The target is the arabinose 5-phosphate isomerase GutQ from Pseudomonadota.

Target sequence: MRHGLNWRSGGEMTMSTLTTNRTIRDILLSPTDIPAMSARTLVKEALELMSAKRLGLACVIDDDGKLIGLFTDGDLRRLLLKSQKPISALFADDIITHARTEFTSVDRNMDIEEALKLLQDREIFDLPVLDENGRLEGVIHLHPALKELLVK

Starting minibinder: DYGIRTLVAFERRLAKQPQVWYWQIAEDFLRALTEFIRARGGRVSEEDRRGARDVARFVERRSEVLARQDSPEAQRTLRLVRAALRDLMAAAG

Computed backbone of the complex, before any changes:
Amino acid sequence: MRHGLNWRSGGEMTMSTLTTNRTIRDILLSPTDIPAMSARTLVKEALELMSAKRLGLACVIDDDGKLIGLFTDGDLRRLLLKSQKPISALFADDIITHARTEFTSVDRNMDIEEALKLLQDREIFDLPVLDENGRLEGVIHLHPALKELLVK
Amino acid sequence: DYGIRTLVAFERRLAKQPQVWYWQIAEDFLRALTEFIRARGGRVSEEDRRGARDVARFVERRSEVLARQDSPEAQRTLRLVRAALRDLMAAAG
Repeated sequence: MRHGLNWRSGGEMTMSTLTTNRTIRDILLSPTDIPAMSARTLVKEALELMSAKRLGLACVIDDDGKLIGLFTDGDLRRLLLKSQKPISALFADDIITHARTEFTSVDRNMDIEEALKLLQDREIFDLPVLDENGRLEGVIHLHPALKELLVK
Repeated sequence: DYGIRTLVAFERRLAKQPQVWYWQIAEDFLRALTEFIRARGGRVSEEDRRGARDVARFVERRSEVLARQDSPEAQRTLRLVRAALRDLMAAAG
């Protein structure tokens, strides 16, 4: 366990002398631990998986593992407020119908402090992490990101 | 203090969520905020202390969402959140 994290001291310290470069790779939630699903997953099934994994986003991936859509708790709220369909019909839609195809993503080499700042600035709790080919490597979540900075 | 302001901002957003598991995270963030204030002591500006007190009051109001849930997990979480709020208010002065 290393000492000297900025969040635990009375002032910000430069971390270059007290820590190694830490990237979001250290706190990455793997695809098996997050709500990752195919385009044909139903909205209802997506919501059940988000609840089971206790994460506010669903990652829609294609057969090659590329991220093709995101659906968040916020997207659900907006969908329910705006939809003309009964809820039962919405739940039976394929998740890709309602998933956003434009989304913020980061790569595994982003600095943890930069990632936390991005989560705060964009008012989101989670970010998908993609490789150079757009394949989903995992998700960063605000809780592990903050805990990593607080302990060290 | 950027760290205190960051925690205050996240806490406000977490307290807007209805799900019990978000409130379990919110409790951890309240305790972290208290730790930050205690560790810094007199170096915490009055503005930052006020921000912490303001978010504590906001979280207290929002925690009624747990009070309305008739489940042991929600009621236990509410008790833990309330304890964390008392500690934060004491630390923030």

All structures and binding outcomes described here are computed, not measured.

## Design 1: R13Q/A32M

In the R13Q/A32M variant, the binder's predicted hold on the target is much stronger. On binder helix 1, Q13 gives up the arginine's hydrogen bonds to the backbone of target E123 and I124 but still rests against E123 and F125. On helix 2, A32 only grazes target L150, whereas M32 reaches L146 and V151. Added nonpolar burial may outweigh the lost bonds, though neither substitution is tested alone. This design becomes the incumbent.

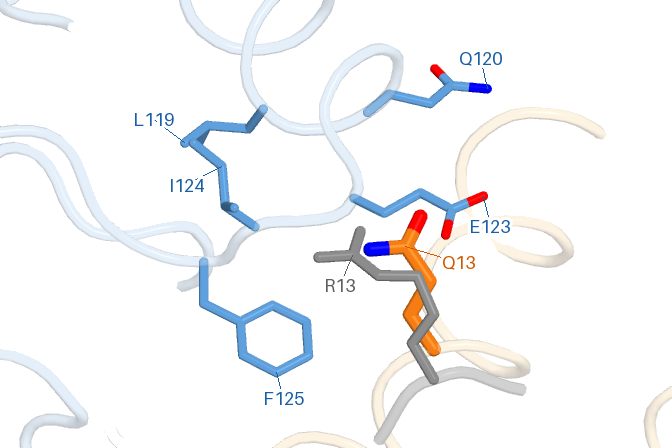
R13Q near target E123, I124 and F125, with the old side chain gray, the new one orange and target residues blue. The close-ups each come from a single predicted structure, whose polar contacts are dashed; the text counts only contacts that most of the models share.

## Design 2: Y2F/E73D

The Y2F/E73D variant's engagement with the target is predicted to fade. Binder Y2 lies against target M13, L149 and L150, while F2, lacking the hydroxyl, finds no lasting partner. On helix 4, shortening E73 to aspartate breaks a salt bridge to target R54. Either loss could matter, and the incumbent stays.

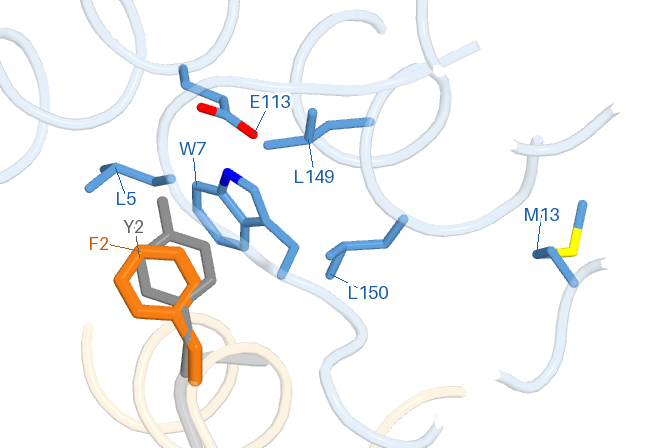
Y2F with target M13, E113, L149 and L150.

## Design 3: L14A/D28H/E73D

Introduced into the incumbent, L14A/D28H/E73D produces a large loss in predicted binding. Beforehand, binder L14 touches target F125 and L142, binder D28 bonds with target H143 and K147, and binder E73 pairs with target R54. The variant cannot be placed reliably on the target, so its contacts are unknown. Removing nonpolar bulk and a paired charge together may be too costly, and nothing is kept.

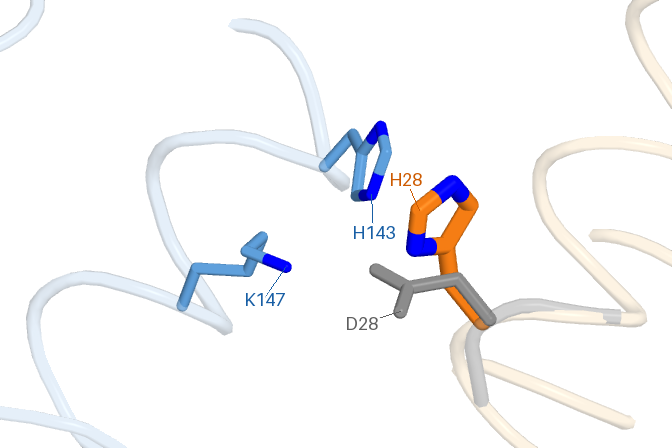
D28H near target H143 and K147, with the variant overlaid on the earlier design's pose.

## Design 4: T6L/A9V

With T6L/A9V, the binder's modelled hold on the target is stronger. On helix 1, T6 only brushes target Q120 and L146, while L6 settles against L146. Binder V9 meets target Q120 as the alanine does, and binder Y2 gains a hydrogen bond to target E113. The larger nonpolar side chains plausibly fill this face better, and both carry forward.

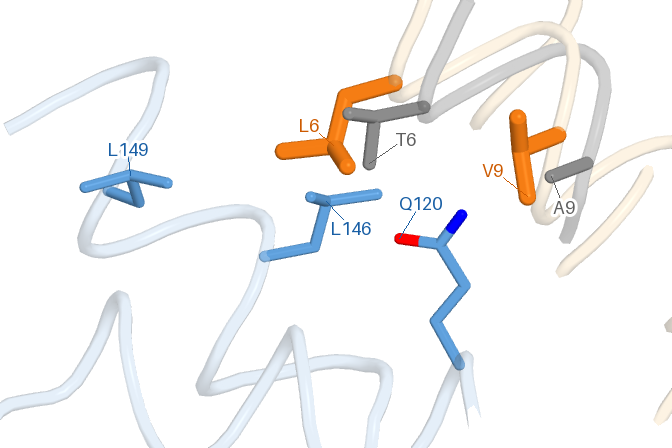
T6L and A9V with target Q120, L146 and L149.

## Design 5: E11I/Q13M/Q24E

The E11I/Q13M/Q24E variant's engagement with the target is expected to intensify. Binder position 11 has no stable target contact in either form. Binder Q13 now touches only target F125, and the flexible M13 reaches E123 as well. On helix 2, E24 turns a hydrogen bond with target R54 into a salt bridge. Better packing and charge pairing may both contribute, and all three substitutions enter the incumbent.

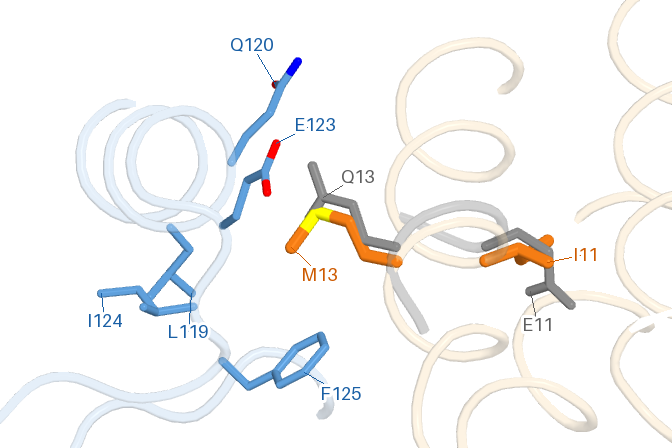
Q13M and E11I with target E123, I124 and F125.

## Design 6: Y2N/M13V/Q17I

Placed in the incumbent, Y2N/M13V/Q17I produces a steep drop in computed binding. Binder N2 loses the tyrosine's hydrogen bond and packing with target E113, and binder V13 keeps target F125 but loses E123. In the binder's loop, I17 touches target F125 just as Q17 does. Shorter reach at positions 2 and 13 is a plausible cause, and the design is set aside.

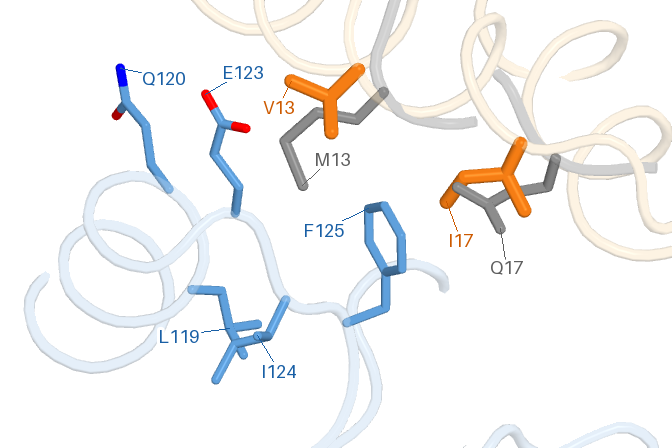
M13V and Q17I with target E123, I124 and F125.

## Design 7: L14V/I25Y

In the L14V/I25Y variant, the predicted hold on the target is weaker. The shorter V14 on helix 1 retains target F125 but no longer reaches L142. On helix 2, Y25 adds target H141 to the isoleucine's contact with H143. That addition may fail to offset the loss, or the ring itself may fit poorly. The incumbent stands.

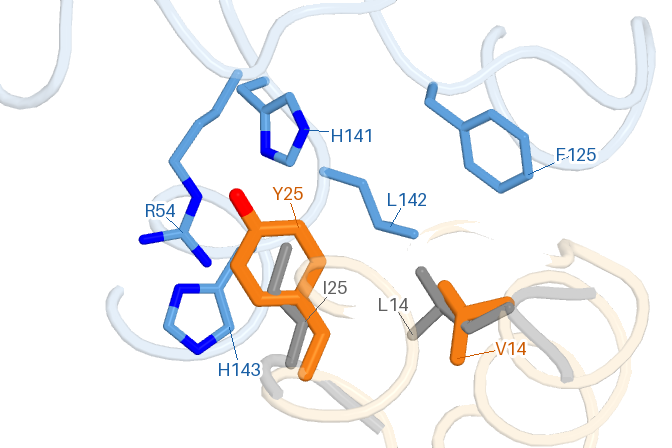
I25Y and L14V with target F125, H141, L142 and H143.

## Design 8: D28A/M32R

The D28A/M32R variant's engagement is predicted to fade sharply. Binder A28 cannot make the aspartate's hydrogen bond to target H143 or its salt bridge to K147. Binder R32 trades the methionine's packing against target K147 and L150 for a hydrogen bond to the L150 backbone, and brings its charge close to target K152. Making helix 2 more positive probably suits this lysine-bearing stretch badly. Neither substitution is kept.

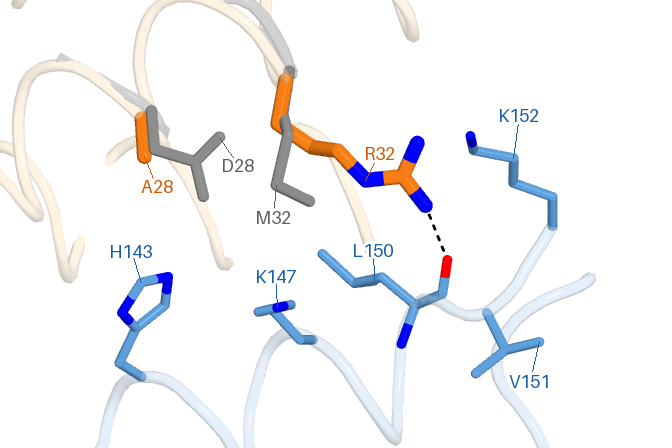
M32R and D28A with target H143, K147, L150 and K152.

## Design 9: W21Y/F29V

Introduced into the incumbent, W21Y/F29V produces a loss in predicted binding. Early in helix 2, W21 lies against target S51 and R54, whereas Y21 meets R54 and L55 and hydrogen-bonds to D73. Binder F29 spans target L142, H143 and L146, but V29 reaches only L146. The reduced coverage of that target helix seems the likelier cost. The incumbent is retained.

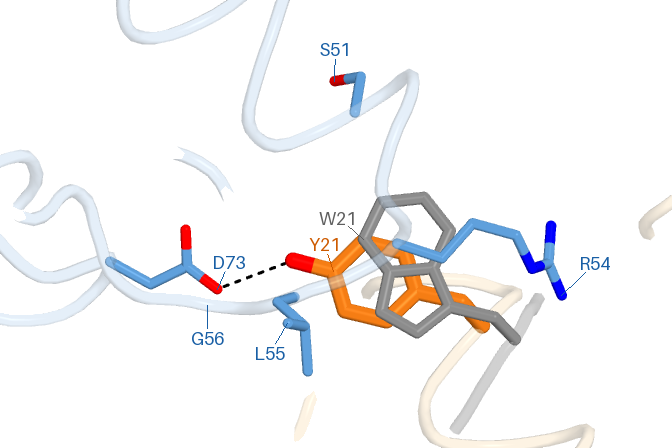
W21Y with target S51, R54, L55 and D73.

## Design 10: V9S/L14Y

With V9S/L14Y, the binder's computed hold is weaker. Binder S9 replaces the valine's packing against target Q120 with a hydrogen bond. Binder Y14 keeps the leucine's partners, target F125 and L142, while nearby binder F10 loses target L119. The ring may crowd its neighbor, or the added hydroxyls may be costly to take out of water. The design is dropped.

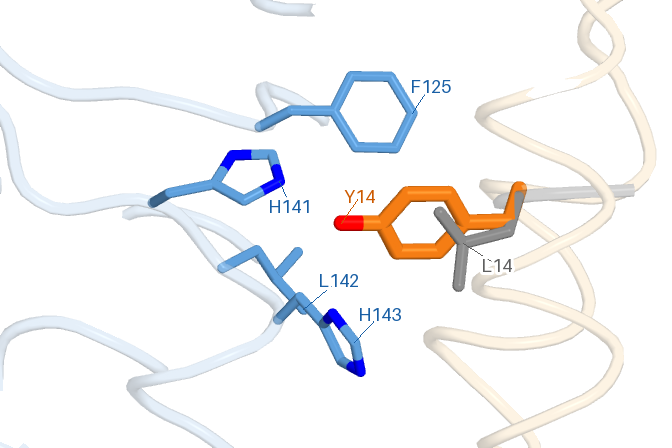
L14Y with target F125, H141, L142 and H143.

## Design 11: F29I/E73W

The F29I/E73W variant's engagement is expected to fall off markedly. Like valine, isoleucine at binder position 29 keeps target L146 and loses L142 and H143. Binder E73 has no persistent contact in this incumbent, and W73 comes to rest on target R54. The parallel with design 9 suggests that a smaller, branched side chain cannot replace the F29 ring. Neither change carries forward.

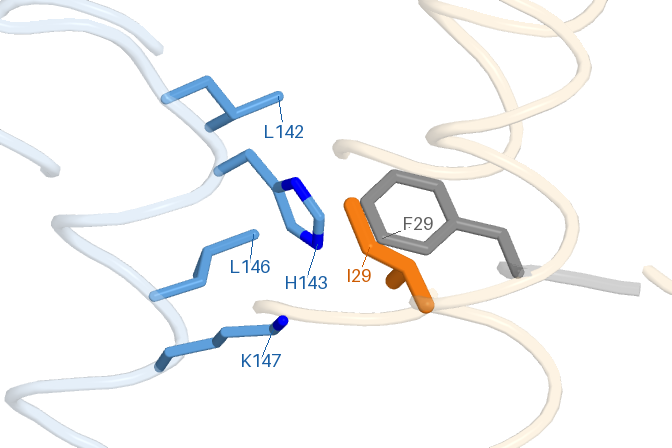
F29I with target L142, H143, L146 and K147.

## Design 12: L14I/I25L

Applied to the incumbent, L14I/I25L produces a large loss in modelled binding. Binder I14 still touches target F125 and L142, and binder L25 still touches target H143, so the direct contacts do not explain the result. Farther along helix 2, D28 loses its salt bridge to target K147, and M32 parts from target L150. Altered branching may shift how the helices sit. The incumbent stays.

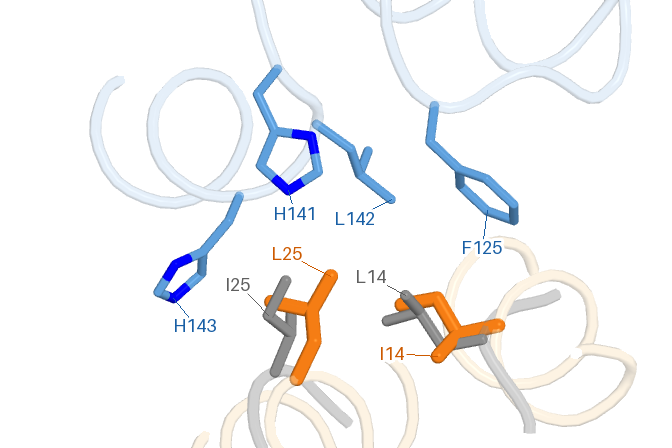
L14I and I25L with target F125, L142 and H143.

## Design 13: W21Y/F36R/R49L

In the W21Y/F36R/R49L variant, the predicted hold is essentially unchanged. Binder Y21 again keeps target R54 and exchanges S51 for L55 and a hydrogen bond to D73. Binder R36 only skims target L150, where F36 sits against it, and position 49 on helix 3 has no steady target partner either way. Small effects may cancel, and the incumbent is not replaced.

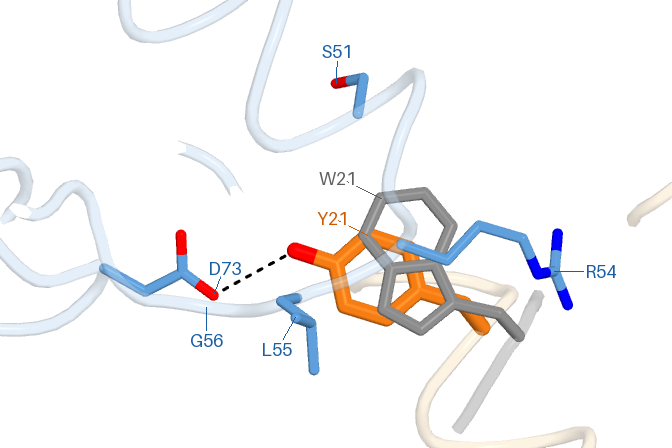
W21Y beside target S51, R54, L55 and D73.

## Design 14: F10Q/D28E

The F10Q/D28E variant's engagement is predicted to weaken greatly. Binder F10 nestles among target L116, L119, Q120, L142 and L146, while Q10 retains only L142 and L146. Binder E28 preserves the aspartate's bonds to target H143 and K147. A polar amide in a leucine-rich pocket is therefore the likelier problem, although the longer acid is not tested alone. Both are discarded.

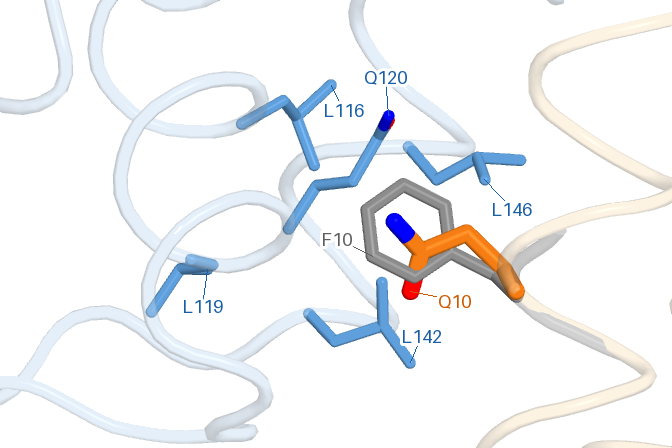
F10Q with target L116, L119, Q120, L142 and L146.

## Design 15: G3F/M32F

Introduced into the incumbent, G3F/M32F lowers predicted binding. Near the start of helix 1, G3 hardly meets target L150, while F3 covers L149 and L150. Binder F32 keeps the methionine's partners, target K147 and L150. These contacts do not account for the decline, though two rigid rings around the same leucine might crowd the site. The incumbent stands.

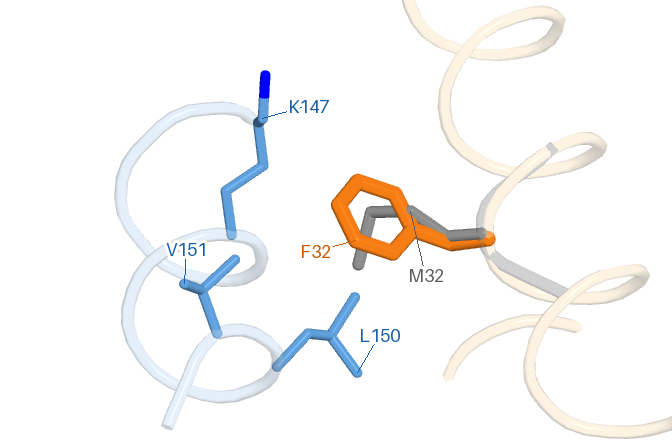
M32F with target K147, L150 and V151.

## Design 16: G3P/W21Y

With G3P/W21Y, the binder's modelled hold is about the same. Binder P3 makes fuller contact with target L150 than glycine does, and binder Y21 repeats its exchange of target S51 for L55 and D73. Together with design 13, this suggests that either aromatic serves at position 21, which points toward F29V as the liability in design 9. The incumbent is kept.

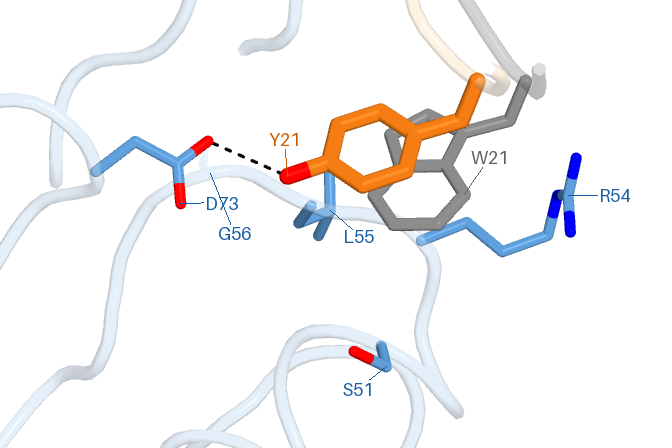
W21Y near target S51, R54, L55, G56 and D73.

## Design 17: G3S/F29R

The G3S/F29R variant's engagement is expected to fade steeply. Unlike glycine, binder S3 sits against target L150 and hydrogen-bonds to the V151 backbone. Binder R29 bonds to target H143 but abandons the phenylalanine's contacts with L142 and L146, and binder F10 and L14 also lose packing. A charge in this nonpolar cluster probably unsettles both helices. Neither substitution is adopted.

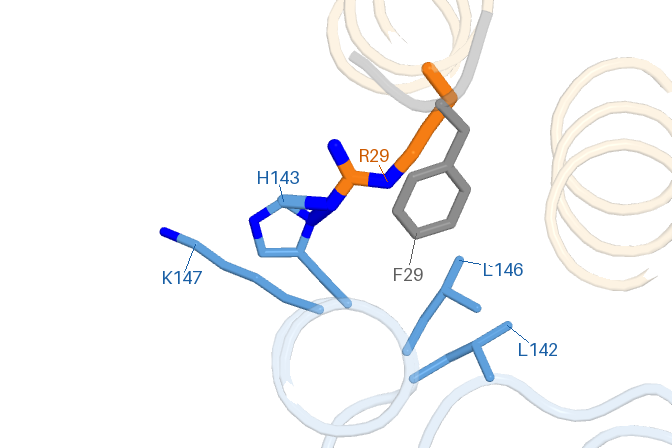
F29R with target L142, H143, L146 and K147.

## Design 18: G3I/L14F/Q17W

Placed in the incumbent, G3I/L14F/Q17W produces a large loss in computed binding. Each new binder side chain touches more of the target: I3 settles on target L150, F14 adds target H141, and W17 adds target D73 and R77. However, binder Y2 loses target E113 and binder L7 loses target L150, so the extra bulk may displace helix 1. The incumbent remains.

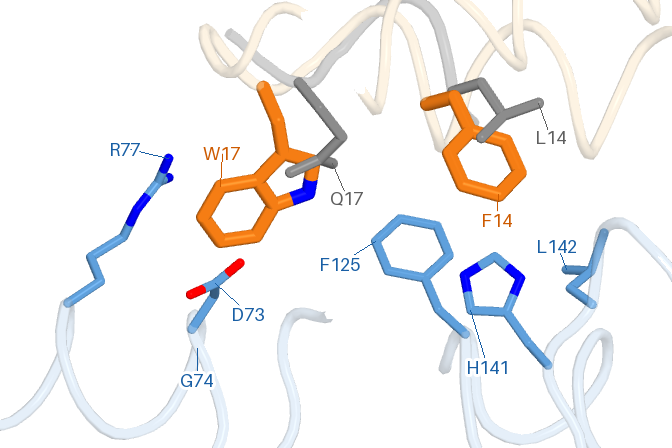
L14F and Q17W with target D73, R77, F125, H141 and L142.

## What the predictions favor

The best overall is design 5, which carries T6L/A9V/E11I/R13M/Q24E/A32M and is predicted to bind far better than the start.

Final sequence: DYGIRLLVVFIRMLAKQPQVWYWEIAEDFLRMLTEFIRARGGRVSEEDRRGARDVARFVERRSEVLARQDSPEAQRTLRLVRAALRDLMAAAG

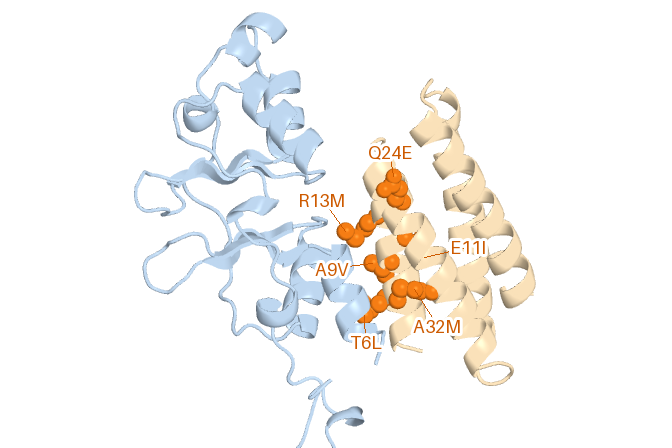
The whole final complex, with the target pale blue, the binder pale orange and side chains that differ from the start as orange spheres.

Because substitutions come in groups, preferences at single positions are inferences. The predictions favor a nonpolar face across binder helices 1 and 2. At its center, binder F10 occupies the target's leucine-rich pocket, binder L14 bridges target F125 and L142, and binder F29 covers target L142, H143 and L146. Around them, the favored binder has L6, V9 and I25, with flexible methionines at 13 and 32.

At the rim, the predictions favor matched polar groups: binder Y2 toward target E113, an acid at binder 24 toward target R54, and an acid at binder 28 toward target H143 and K147. Binder position 21 appears to accept tryptophan or tyrosine.

The predictions disfavor variants with a polar residue at binder 10, a smaller or charged one at 29, or more positive charge facing target K147 and K152. Every variant replacing binder L14 fares worse, whether the substitute is smaller, larger or merely branched differently. Bulk added just to touch more of the target is also best avoided, since extra contacts often accompany weaker predicted binding.